The target was fatty acid-binding protein.

Target sequence: MSLKVDGFTSSIIFDVIRDGLNDPSQAKQKAESIKKANAIIVFNLKNKAGKTESWYLDLKNDGDVGKGNKSPKGDADIQLTLSDDHFQQLVEGKANAQRLFMTGKLKVKGNVMKAAAIEGILKNAQNNL

Starting nanobody, numbered sequentially along the chain: DVQLVESGGGLVQPGGSLRLSCAASGFISSILAMGWFRQAPGKEREFIGAIWSGGSNPWYAYSEKGRFTISRDNSKNTLYLQMNSLRPEDTAVYYCAARARIGSSSGSILYWGQGTLVTVSS

Structure prediction before any mutation:
């Protein structure tokens, strides 16, 4: 079942992340991502219609990504709230979490230092397209 | 209740260098990230770059890559902007900014310094 949600153009990246986490040939990269992030991350996206949708990325346990505001194995260590458009820019490498945070386009709840791991995760996902 | 004071601006020739300082005081433990902005005459304030309070790697706007370096001295609570290879287009008021946490919520507030003028002119 796809993690993409209509009206959230950027959400296709979650399917790509899931495919990477489930790819046996990438088991080493998966293990390194879990070790480096050691966090459950929630993405709260807002679209132009004013709707909000959430995805979790669990890089604290066995590596898992899904729809929802928590992992089956625990609550978020960090929650990131931003528009679908800004998340798309982040996925495309045209923006960065530090920039979005300083300019007020990214809201962060929890351990803000875990935000640094996101750029590498998204870059790896994009490279697998 | 975070205060930011910039210093180090002035007149510099094209191709020159200048280092700006931003001293932070007050409730500095609430600061989550600091960065630099600038505003040229007749233009909107633009982002230069920022660094997370606990991080070691600043991020820079594309147009400023390679010429500007952000660093900080935690013992002095001071953020720096090293500007090299300056051009007349870099003439602007440079602002330090800090994004600070409000209580235990996901909210934050952006504090600004008063700015320091950099003029690049022959």
């Amino acid at each position: 079942m796809s993690l993409k949600v209509d009206g959230f153009t950027s959400s296709i990246i979650f399917d790509v992340i899931r495919d990477g986490l489930n790819d046996p040939s990438q088991a080493k990269q998966k293990a390194e991502s879990i070790k480096k992030a050691n966090a459950i991350i929630v993405f709260n996206l807002k679209n132009k219609a004013g709707k909000t949708e959430s995805w979790y990325l669990d890089l604290k346990n066995d590596g898992d990504v899904g729809k929802g505001n928590k992992s089956p194995k625990g609550d978020a260590d960090i929650q990131l709230t931003l528009s679908d458009d800004h998340f798309q820019q982040l996925v495309e490498g045209k923006a960065n979490a530090q920039r979005l945070f300083m300019t007020g386009k990214l809201k962060v709840k929890g351990n803000v230092m875990k935000a640094a791991a996101i750029e590498g995760i998204l870059k790896n996902a994009q490279n697998n397209l | 209740d975070v205060q930011l004071v910039e210093s180090g601006g002035g007149l510099v020739q094209p191709g020159g260098s200048l280092r700006l300082s931003c001293a932070a005081s007050g409730f500095i433990s609430s600061i989550l990230a600091m960065g630099w902005f600038r505003q040229a005459p007749g233009k909107e304030r633009e982002f230069i770059g920022a660094i997370w309070s606990g991080g070691s790697n600043p991020w820079y706007a594309y147009s400023e890559k390679g010429r500007f370096t952000i660093s900080r001295d935690n013992s002095k609570n001071t953020l720096y902007l090293q500007m090299n290879s300056l051009r007349p287009e870099d003439t602007a008021v440079y602002y330090c900014a800090a994004r600070a946490r409000i209580g235990s919520s996901s909210g934050s507030i952006l504090y600004w310094g008063q700015g320091t003028l950099v003029t690049v002119s022959s």

All structures and effects on binding were computed predictions, not measurements.

The first variant combined G54D with A98S and ranked far worse than the starting design. Gly54 in CDR2 had only grazed target Met113, as Ala98 in CDR3 had grazed target Met102, and the variant could not be placed reliably on the target. Polar groups may have suited these methionines poorly, but neither swap was tested alone.

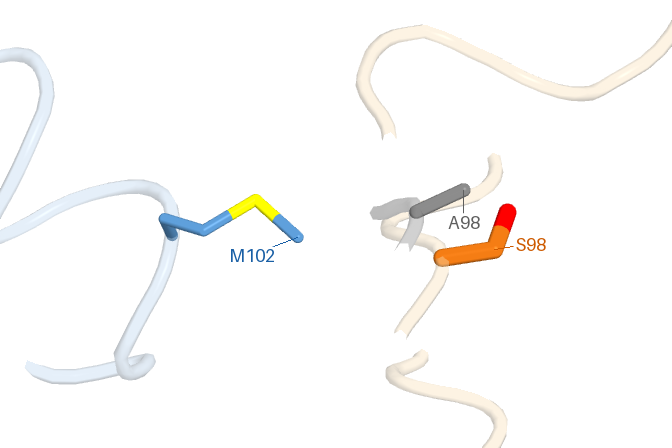
Binder swap A98S beside target Met102, with the old side chain in gray, the new one in orange and the target residue in blue. The close-ups each come from a single predicted structure, whose polar contacts are dashed; a bond that most other predictions lack is treated as absent in the text.

The CDR1 swap L32M was predicted to be advantageous, giving a new best design so far. Leu32 had rested against target Phe101 and Val112, and methionine kept both while also reaching Val108. Its longer, flexible side chain probably fitted this hydrophobic patch more fully, although binder Ala33 lost its packing with target Met102, as did binder Ser106 with target Lys109.

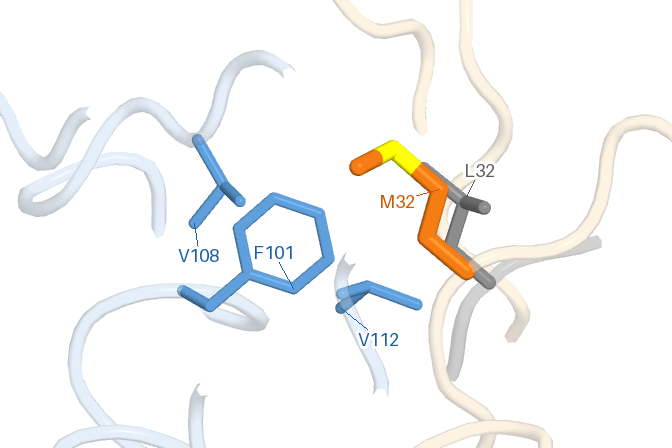
L32M with target Phe101, Val108 and Val112.

With W52Q and P58D in CDR2, the nanobody ranked far below the best design so far. Trp52 had lain against target Ala97, Gln98, Phe101, Val108, Val112 and Ala115, with a backbone hydrogen bond to Gln98, which binder Pro58 only brushed. No dependable complex emerged, plausibly because glutamine could not replace the broad aromatic surface, though the aspartate may have contributed.

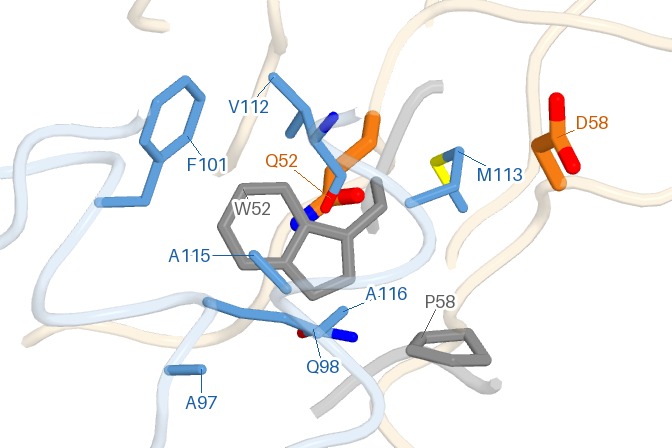
W52Q and P58D near target Ala97, Gln98, Phe101, Val112 and Ala115.

The single swap W52V was predicted to be severely damaging. Of the tryptophan's target partners, valine retained only Val112, and binder Met32 also lost target Val108. Hydrophobicity alone thus seemed insufficient at position 52, where the size and flat shape of the indole ring probably mattered.

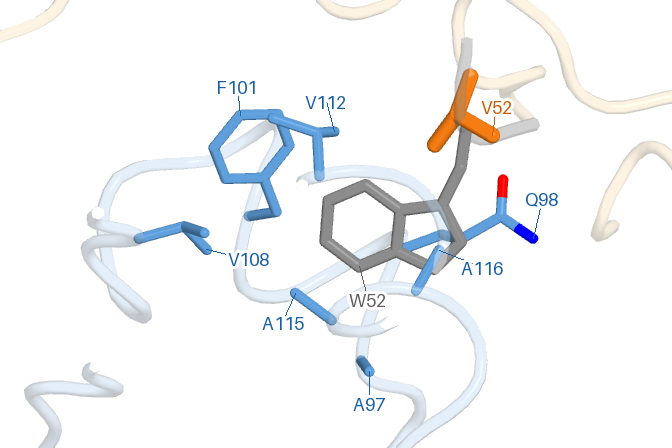
W52V among target Ala97, Gln98, Phe101, Val108, Val112 and Ala115.

G35D, in CDR1, ranked far worse than the best design so far. Gly35 had been in marginal contact with target Met102, and with aspartate no credible binding arrangement was found. The likely cause was a charged side chain forced into a tight, nonpolar space.

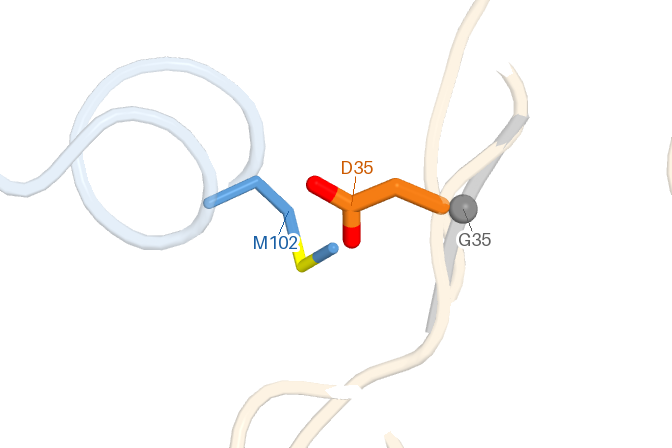
G35D beside target Met102, with the variant laid onto the earlier design's pose.

With the CDR3 pair S105G and G107E, the nanobody was predicted to bind more tightly, and both swaps were carried forward. Ser105 had lightly touched target Lys109, and glycine lightly touched both Val108 and Lys109. Binder position 107 made no lasting target contact before or after. These contacts did not explain the gain, which might have reflected loop flexibility or charge.

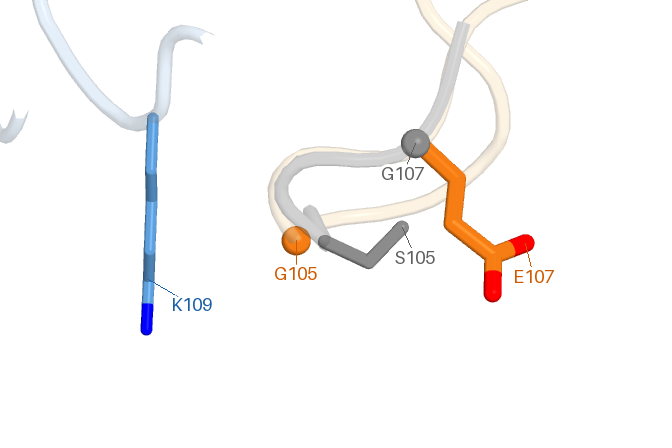
S105G and G107E with target Lys109.

A variant carrying A33V, G54N and S106T, one in each CDR, ranked worse. Val33 added target Met102 to the alanine's contact with Phe101, Thr106 added target Val108 to the serine's contact with Lys109, and Asn54, like glycine, only skimmed target Met113. However, binder Met32 lost target Val108, binder Ala50 lost target Met102, and binder Trp52 lost its backbone hydrogen bond to target Gln98. The added bulk may have displaced more useful contacts.

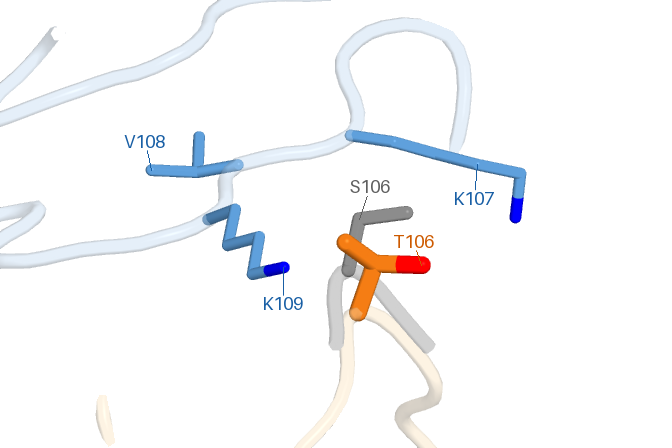
S106T beside target Lys107, Val108 and Lys109.

Together, R99S and S104D in CDR3 were predicted to be highly damaging. Binder Arg99 had packed against target Phe101 and Met102 and hydrogen-bonded to the backbone of both, whereas Ser104 had scarcely reached target Lys109. The variant had no reliable placement. Serine was probably too short to stand in for arginine, although that swap was not isolated.

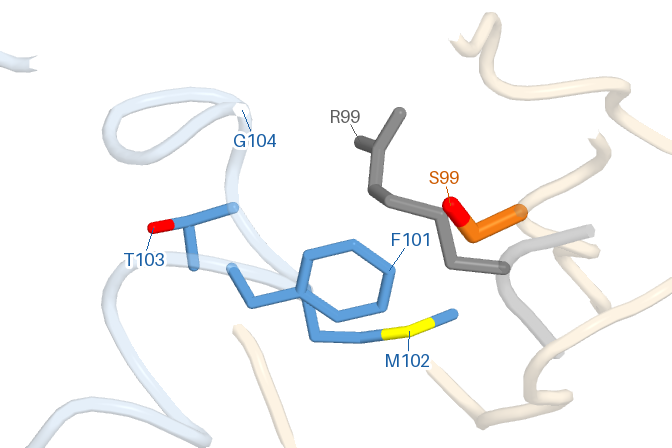
R99S with target Phe101, Met102, Thr103 and Gly104.

Combining G54V in CDR2 with S104R and G105Q in CDR3 gave a variant predicted to bind more weakly. Val54 packed against target Met113, which glycine had only grazed, but Arg104 and Gln105 gave up the light contacts around target Lys109. Binder Phe47, Glu107 and Ser108 gained packing with target Thr103, Lys107 and Phe101, respectively. This apparently did not offset the loss of hydrogen bonds from the binder's Trp52 backbone to target Gln98 and from binder Arg99 to the target's Met102 backbone.

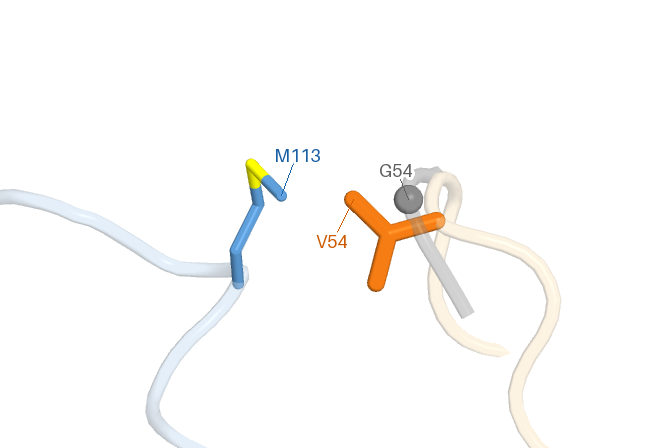
G54V next to target Met113.

The variant with W59H in CDR2 and S104D and S106Y in CDR3 ranked better and became the best design so far. His59 preserved the tryptophan's packing with target Asn96, Gln98 and Arg99 and added a hydrogen bond to Asn96. Where Ser106 had met only target Lys109, tyrosine spread across Gln79, Thr81, Lys107, Val108 and Lys109 and hydrogen-bonded to Asn44, Gln79 and Thr81. Asp104, like the serine, stayed at the fringe of target Lys109. Elsewhere, binder Trp52 gained target Leu106 and binder Phe47 lost target Met102. Rings bearing polar groups seemed well suited to these partly polar surfaces, but no single swap could be credited.

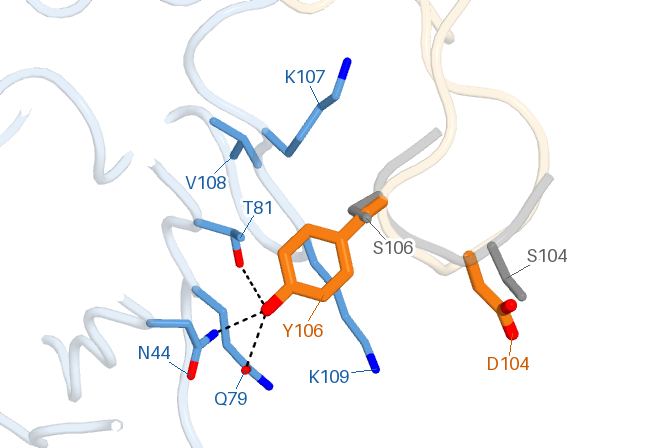
S106Y and S104D with target Asn44, Gln79, Thr81, Lys107, Val108 and Lys109.

A50Y and G54M in CDR2, joined by R99S in CDR3, ranked far worse. Binder Ala50 had sat against target Met102, Gly54 had just reached target Met113, and binder Arg99 had hydrogen-bonded to the target backbone at Phe101 and Met102. The variant yielded no trustworthy complex. Losing the arginine was again a plausible cause, though tyrosine could also have crowded target Met102.

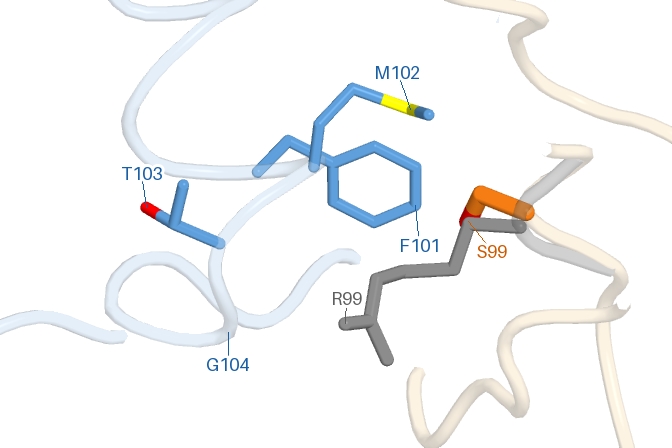
R99S with target Phe101, Met102, Thr103 and Gly104, with the variant laid onto the earlier design's pose.

The CDR3 swap Y106E was predicted to be tolerated, ranking about level with the best design so far, and was not adopted. Of the tyrosine's contacts, glutamate kept only the hydrogen bond to target Thr81 and the packing with Lys107. Attraction to the nearby target lysines may have compensated, or the tyrosine's many contacts may have been worth less than they appeared.

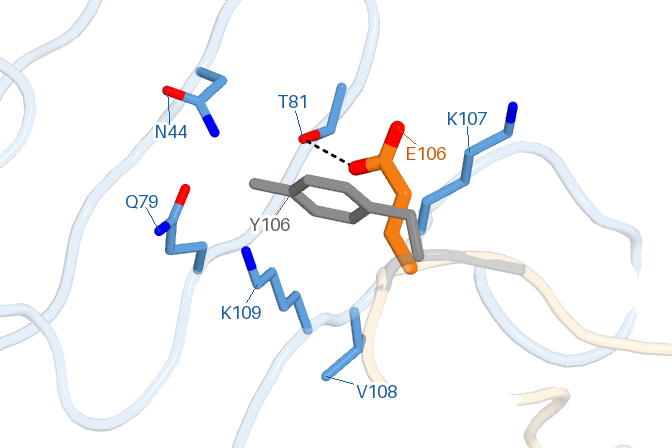
Y106E with target Asn44, Gln79, Thr81, Lys107, Val108 and Lys109.

With M32V, P58M and R101Q, one in each CDR, the nanobody was predicted to bind more weakly. Val32 kept target Phe101 and Val112 but traded Val108 for Met113, and Met58 lost the proline's faint contact with target Gln98. Gln101 retained the arginine's hydrogen bond to the target's Gly110 backbone and added packing with Val112. Despite some gains elsewhere, binder Trp52 lost target Leu106, and both it and binder Asn57 lost their backbone hydrogen bonds to target Gln98, suggesting that CDR2 was less well seated.

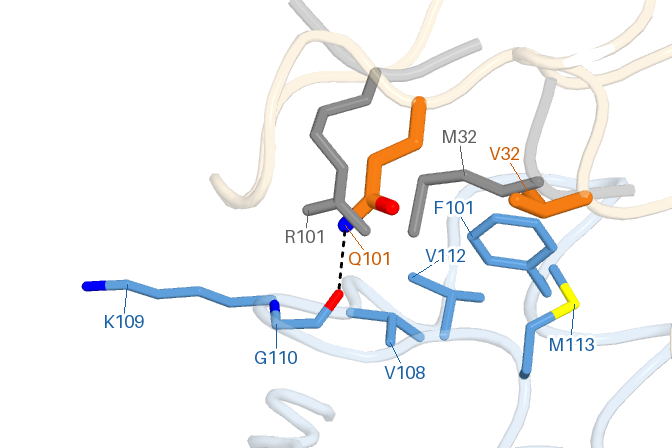
M32V and R101Q near target Phe101, Val108, Gly110, Val112 and Met113.

The combination of M32V in CDR1 with W52M and H59W in CDR2 was predicted to be severely damaging. Met32 and Trp52 had shared the patch around target Phe101 and Val112, and His59 had hydrogen-bonded to target Asn96, but the variant could not be positioned with any certainty. Replacing Trp52 was the likeliest cause, since Val32 and Trp59 had each appeared in designs that still docked.

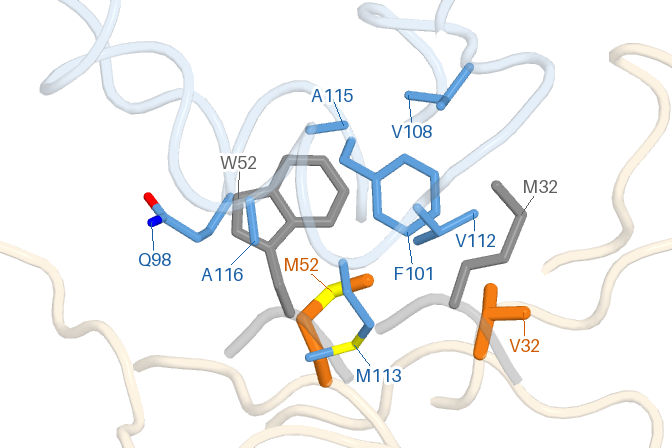
W52M and M32V among target Gln98, Phe101, Val108, Val112, Met113 and Ala115.

A variant pairing A33K in CDR1 with G105Y in CDR3 ranked far worse. Ala33 had nestled against target Phe101 and Met102, and Gly105 had brushed target Val108 and Lys109. The nanobody now docked differently: Lys33 hydrogen-bonded to the target backbone at Asn124, Ala125 and Gln126 and touched Leu129, while Tyr105 lay against target Glu32. A long, charged lysine probably could not fit the alanine's nonpolar site, although the tyrosine may also have played a part.

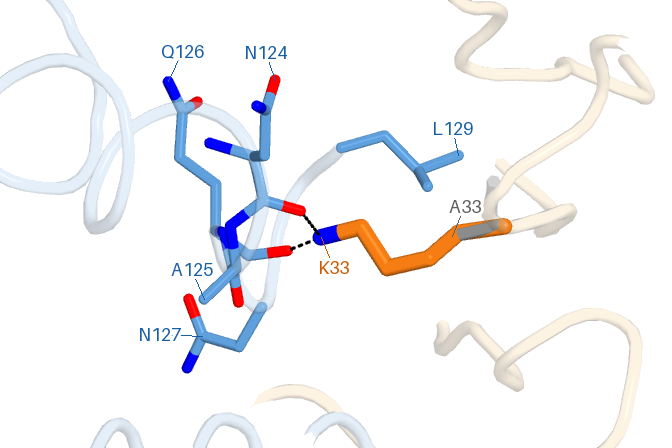
A33K with target Asn124, Ala125, Gln126, Asn127 and Leu129, with the old binder laid onto the variant's pose.

The best design overall carried L32M, W59H, S104D, S105G, S106Y and G107E. It ranked far better than the starting nanobody, and its interface was predicted with confidence.

Final sequence: DVQLVESGGGLVQPGGSLRLSCAASGFISSIMAMGWFRQAPGKEREFIGAIWSGGSNPHYAYSEKGRFTISRDNSKNTLYLQMNSLRPEDTAVYYCAARARIGDGYESILYWGQGTLVTVSS

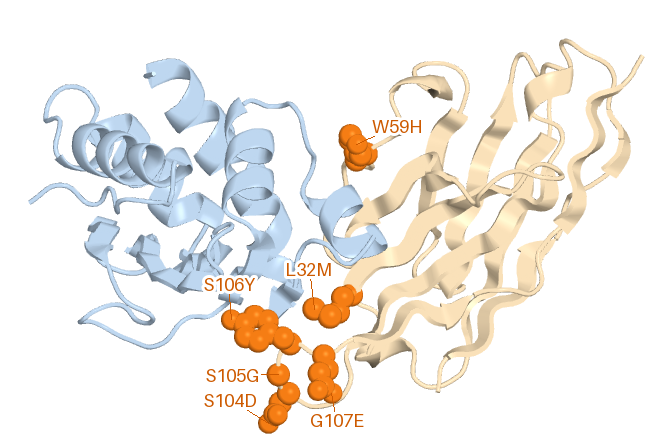
The whole final complex, with the target in pale blue, the binder in pale orange and the side chains that differ from the start as orange spheres.

Overall, the predictions favored a binder that covered the hydrophobic patch around target Phe101, Met102 and Val112, using a broad tryptophan at position 52, a flexible methionine at 32 and an arginine at 99 to reach the target backbone. Binder framework residues Phe37 and Phe47 flanked this core, and small residues appeared to suit positions 33, 35 and 50, beside target Met102. At the polar edges, the favored designs had a hydrogen-bonding histidine at 59, tyrosine or glutamate at 106, and glycine at 105 with acidic residues nearby. The changes to avoid, mostly inferred from combined swaps, were replacing binder Trp52 or Arg99, putting charge or bulk next to target Met102, enlarging binder Gly54, and gaining new packing at the cost of the CDR2 backbone hydrogen bonds to target Gln98.